# Side-chain edits at the interface between a nanobody and a bacterial UPF0250 protein

The starting design is a 119-residue nanobody that lies across the strands and neighbouring loops of its target, the bacterial UPF0250 protein BTW08_04090. Every structure and every effect on binding described here is computed, not measured.

Target sequence: MQQPQTPKAQTPNDVDLPRPKVEFPCDYPIRVVGDAAEDFVAAVSKVIERHAPGFDPASVKLTDSRNARFQSIRVVIHATGEAQLDALFQDLKATGRVHMVL

Starting design: EVQLLESGGGEVQPGGSLRLSCAASGFTFDVYDSSWYRQAPGKQREWVSVIYDDGDTFYAESVKGRFTISRDNAKNTLYLQMSSLRAEDTAVYYCAKFTLDSSSFSLYWGQGTLVTVKP

Residues are numbered sequentially along each chain, without an antibody numbering scheme. In the binder, Asp33 of CDR1 pairs with target Arg31, while CDR2 sets aromatic rings against target Pro29 and aspartates against Lys61 and Arg74. CDR3 covers the target's hydrophobic Val33, Phe70, Met100 and Leu102.

All edits are to the binder. Each design is compared with the reference, meaning the best design so far.

## Ser102Gln + Ser104Asp

In CDR3, Ser102 rests against target Asn67, and Ser104 grazes Phe70. Together the edits are expected to enhance affinity, and both enter the reference. The binder shifts, leaving Gln102 just touching target Arg66 and Asp104 brushing Asn67 and Phe70. These faint contacts do not explain the gain.

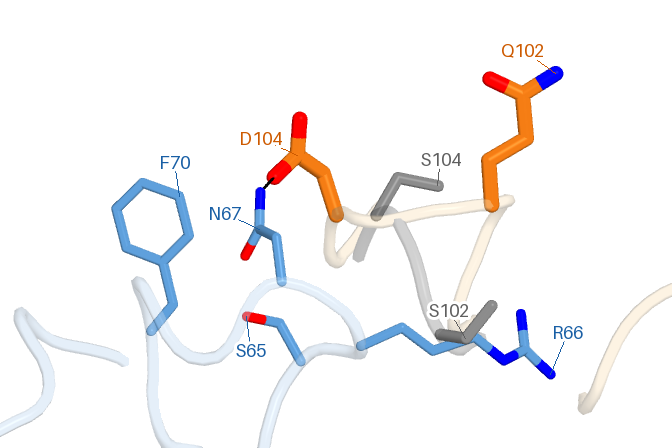
Ser102Gln + Ser104Asp near target Arg66, Asn67 and Phe70, with old side chains gray, new ones orange and target residues blue. These views use one predicted model apiece and draw its polar contacts as dashes; the text follows the consensus of the predictions, so the two can differ.

## Phe98Glu + Gln102Tyr

Phe98 in CDR3 sits against target Arg31, Val33, Met100 and Leu102, while Gln102 skims Arg66. Predicted affinity is far lower, and no reliable pose emerges. Placing a carboxylate on a largely hydrophobic patch is a likely cause, although the tyrosine may contribute.

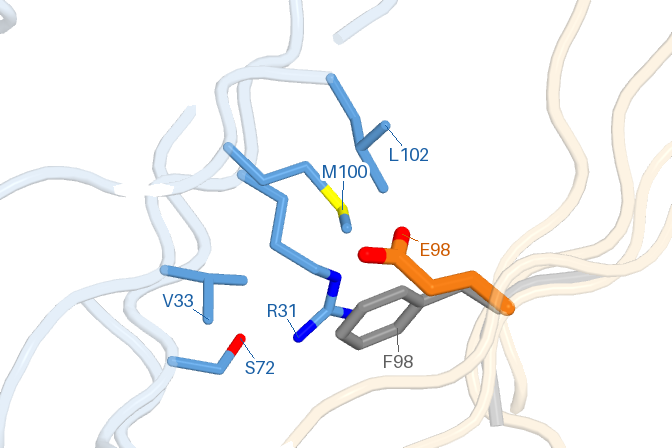
Phe98Glu overlaid on the reference pose, among target Arg31, Val33, Met100 and Leu102.

## Phe98Tyr + Ser103Lys

Phe98 covers the same patch, and Ser103 contacts target Asn67 and makes a backbone hydrogen bond with Ser65. This pair is expected to reduce affinity. Tyr98 keeps target Arg31 and Leu102 but loses Val33 and Met100, while Lys103 only brushes Arg69 and Phe70. Either poorer packing or the missing hydrogen bond could be responsible.

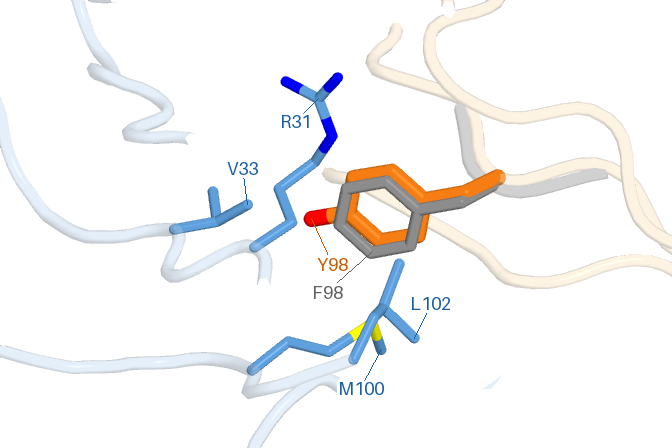
Phe98Tyr beside target Arg31, Val33, Met100 and Leu102.

## Phe58Ser

Phe58 in CDR2 lies over target Pro29 and Val76. With serine there, predicted affinity is lower. The short, polar side chain hardly reaches Pro29 and loses Val76, suggesting that this nonpolar surface needs the cover of a larger group.

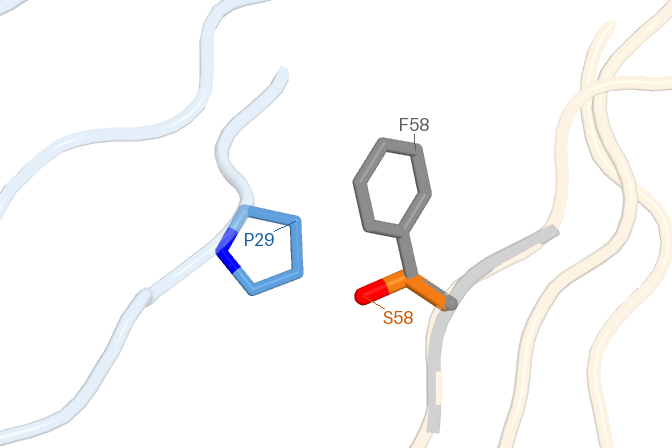
Phe58Ser next to target Pro29.

## Asp33Tyr + Phe98Tyr

Asp33 forms a salt bridge with target Arg31, at the edge of the patch under binder Phe98. The two tyrosines are expected to reduce affinity. Tyr33 moves to target Leu102, and Tyr98 meets Leu17, Met100 and Leu102, leaving Arg31 and Val33. Binder Asp53 takes over the bridge to Arg31, apparently without making up for the lost contacts.

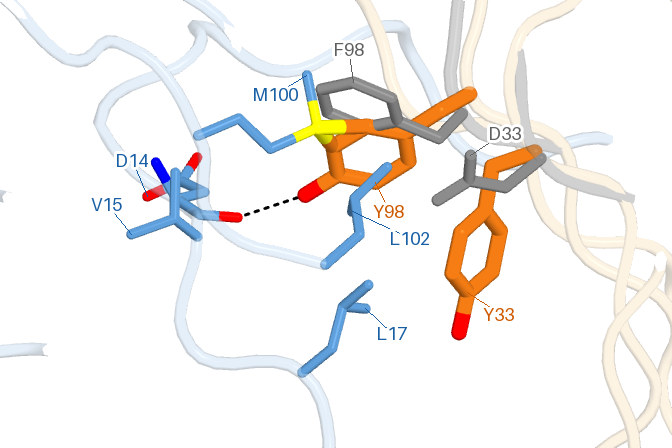
Asp33Tyr + Phe98Tyr with target Leu17, Met100 and Leu102.

## Leu100Arg

The binder's Leu100, in CDR3, leans on target Ser65. Predicted affinity falls sharply, and the variant cannot be placed with confidence. A long, charged side chain probably fits poorly near the target's nonpolar Val33 and Phe70.

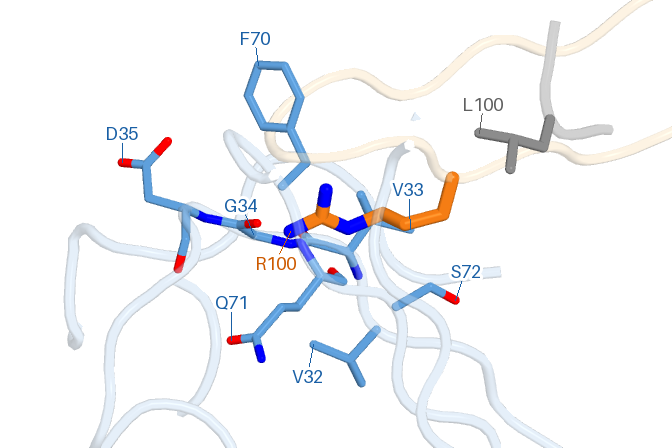
Leu100Arg overlaid on the reference pose, near target Val33, Phe70 and Ser72.

## Asp104His + Phe105Gln

Asp104 lightly touches target Asn67 and Phe70, whereas Phe105 spreads over Val33, Thr63, Ser65, Phe70, Gln71 and Ser72. The design has lower predicted affinity. His104 finds no stable partner, and Gln105 contacts only target His99. Lost hydrophobic packing is a plausible cause, though neither edit is tested alone.

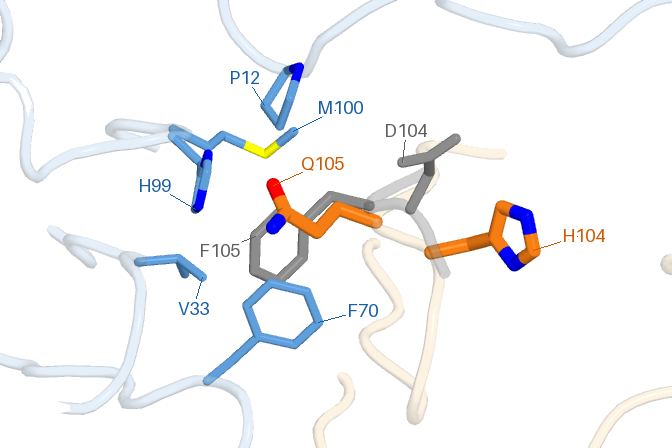
Asp104His + Phe105Gln with target Val33, Phe70 and His99.

## Phe58Tyr + Gln102Ala

Phe58 covers target Pro29 and Val76, and Gln102 makes only glancing contact with Arg66. Predicted affinity is higher, so this design becomes the reference. Tyr58 preserves the ring's contacts, and Ala102 settles against target Asn67 as the pose adjusts. The smaller residue may seat the loop better, but the gain could come from either edit.

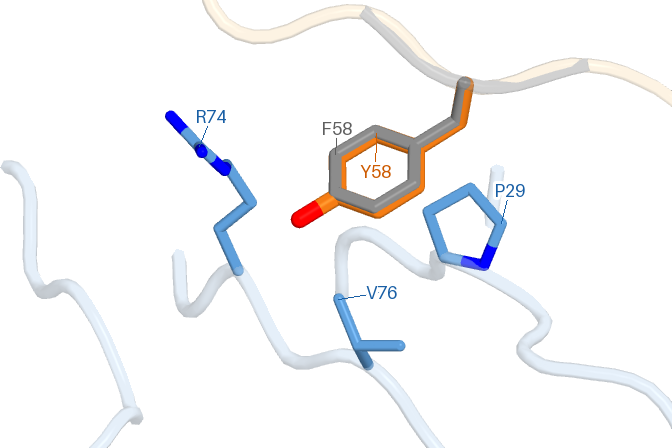
Phe58Tyr beside target Pro29, Arg74 and Val76.

## Leu100Phe + Phe105His

In the new reference, Leu100 touches target Thr63 and Ser65, and Phe105 lies on target Val33, Phe70, His99 and Met100. These edits are expected to reduce affinity greatly. Phe100 reaches a broader surface that includes Val33, while His105 retains only Phe70 and His99. The pose also brings binder Glu61 close to target Glu23. Bulk at position 100, polarity at 105 or this charge repulsion may outweigh the added packing.

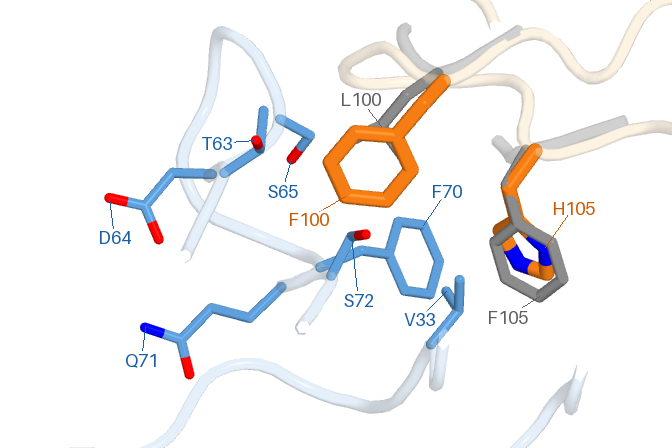
Leu100Phe + Phe105His with target Val33, Thr63, Ser65 and Phe70.

## Asp33Gly + Asp104Thr

Asp33 pairs with target Arg31, while Asp104 just reaches Gln2 and Phe70. Predicted affinity is much lower. Gly33 makes no lasting contact, and Thr104 still only grazes Phe70. The missing salt bridge is the likelier cause, although both edits remove a negative charge.

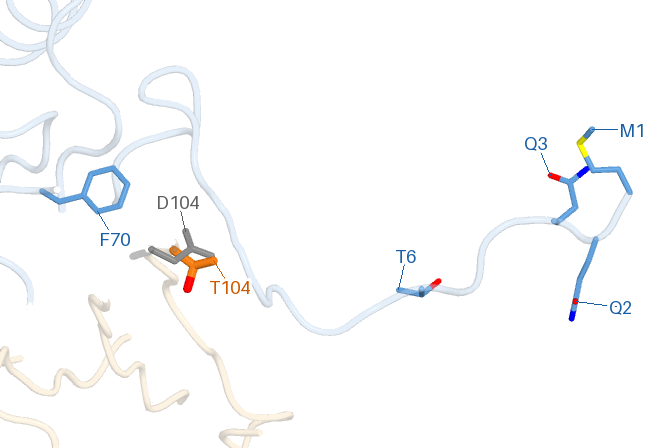
Asp104Thr near target Gln2 and Phe70.

## Tyr52Trp + Phe105Tyr

Tyr52 in CDR2 rests on target Pro29 and Arg74, and Phe105 covers the patch around Val33 and Phe70. Enlarging both side chains is expected to reduce affinity. Each keeps its partners, and Trp52 adds target Val76, so the contacts leave the decline unexplained.

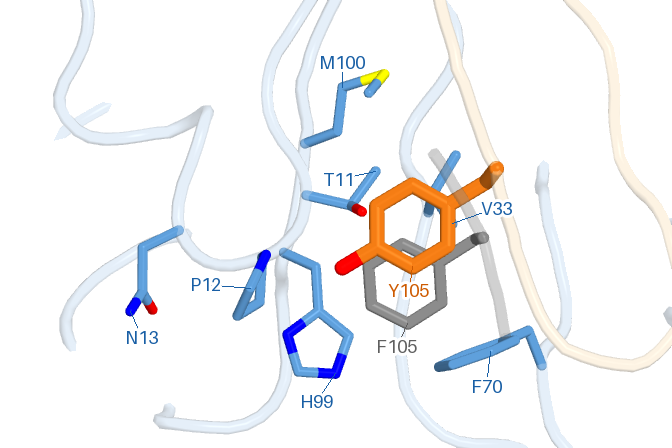
Phe105Tyr among target Val33, Phe70, His99 and Met100.

## Ala102Gly + Tyr108Leu

Ala102 contacts target Asn67, and Tyr108, at the end of CDR3, contacts target Pro7. Here predicted affinity is lower. Gly102 merely skims target Arg66, and Leu108 has no steady partner. Both edits give up packing, and glycine may also loosen the loop.

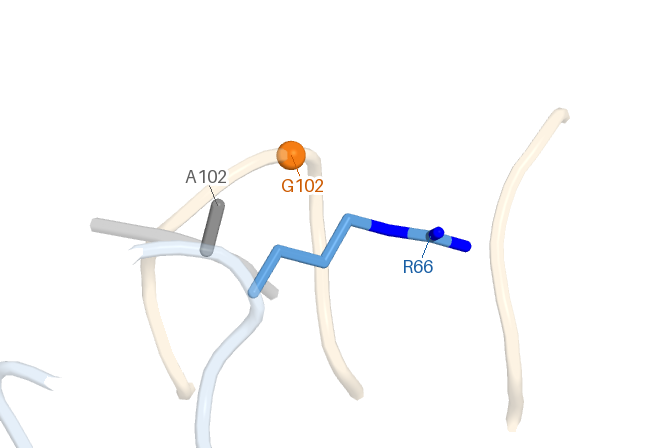
Ala102Gly next to target Arg66.

## Tyr32Ser + Phe105Trp

Tyr32 in CDR1 lies against target Thr63, and Phe105 against target Val33, Phe70, His99 and Met100. The combination is expected to reduce affinity. Ser32 loses steady contact with the target, while Trp105 keeps the same partners. The lost tyrosine packing may be responsible, though a cost from the bulkier tryptophan cannot be excluded.

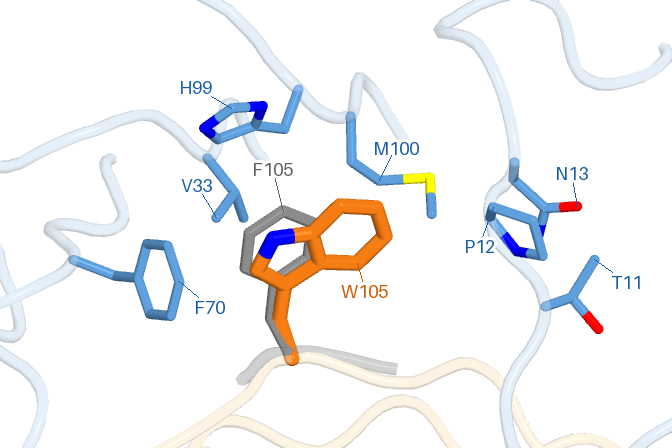
Phe105Trp among target Val33, Phe70, His99 and Met100.

## Asp101Asn + Tyr108His

Asp101 brushes target Ser65 and Arg66, and Tyr108 sits on Pro7. Predicted affinity drops steeply. Neither new residue holds a contact, and in the altered pose binder Tyr32 leaves target Thr63 and binder Phe105 leaves Val33. One or both original residues may help position CDR3, and the aspartate's charge may suit the nearby arginine.

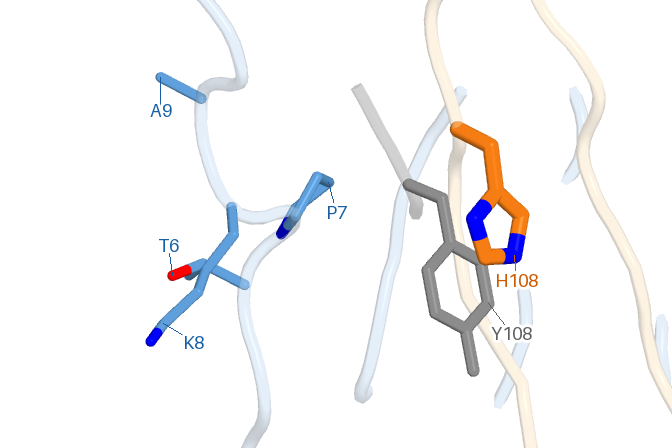
Tyr108His near target Pro7, Lys8 and Ala9.

## Phe105Pro

Phe105 contacts target Val33, Phe70, His99 and Met100. Proline is expected to enhance affinity and is carried into the reference. It keeps only Val33 and Phe70, but binder Leu100 now reaches target Ser72, and binder Asp101 lies against target Arg66 and hydrogen-bonds to its backbone. Because proline restricts the backbone, it may favor a loop shape that engages these neighbours.

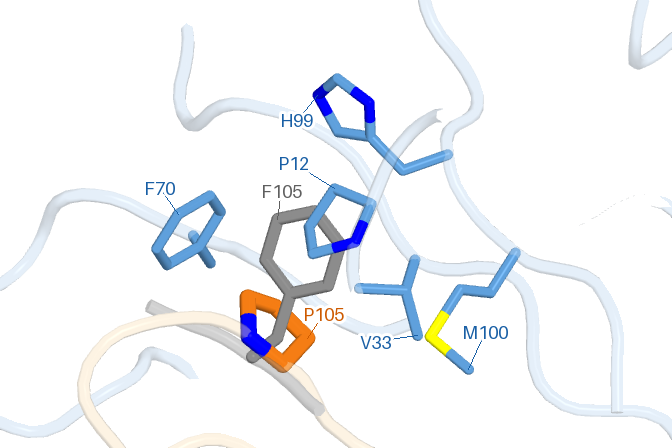
Phe105Pro with target Pro12, Val33 and Phe70.

## Leu100Met

Leu100 now spans target Thr63, Asp64, Ser65, Phe70 and Ser72. Predicted affinity is essentially unchanged, and the reference keeps leucine. Methionine retains these contacts and adds target Gln71, suggesting that a flexible nonpolar side chain of similar size serves about equally well.

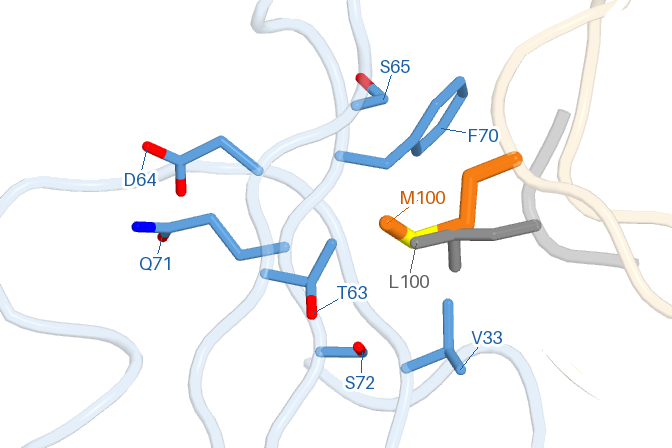
Leu100Met beside target Thr63, Ser65, Phe70 and Gln71.

## Phe58Tyr + Ser102Ala + Ser104Asp + Phe105Pro

The best design overall differs from the start by these four edits. Its predicted affinity is far higher, and its interface is modelled with moderate confidence.

Final design: EVQLLESGGGEVQPGGSLRLSCAASGFTFDVYDSSWYRQAPGKQREWVSVIYDDGDTYYAESVKGRFTISRDNAKNTLYLQMSSLRAEDTAVYYCAKFTLDASDPSLYWGQGTLVTVKP

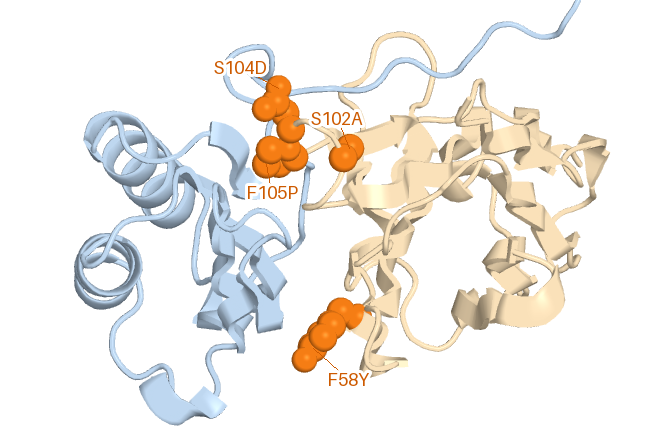
The whole final complex, with the target pale blue, the binder pale orange and the side chains that differ from the start as orange spheres.

The predictions favor a binder that covers the target's nonpolar strand surfaces and meets its arginines with acidic side chains. Binder Phe98 suits the patch at target Val33, Met100 and Leu102, and the rings of binder Tyr52 and Tyr58 cover target Pro29. Binder Asp33 pairs with target Arg31, and the final model adds bridges from binder Asp54 and Asp56 to Arg74, Asp30 and Asp101 to Arg66, and Asp104 to Arg69. Within CDR3, the favored choices are leucine or methionine at position 100, proline at 105 and, less certainly, alanine at 102.

The clearest edits to avoid are arginine at binder position 100 and serine at 58. Designs that replace Asp33, Phe98, Asp101 or Tyr108, or put a polar or larger residue at 105, also have lower predicted affinity, although that evidence comes only from paired edits.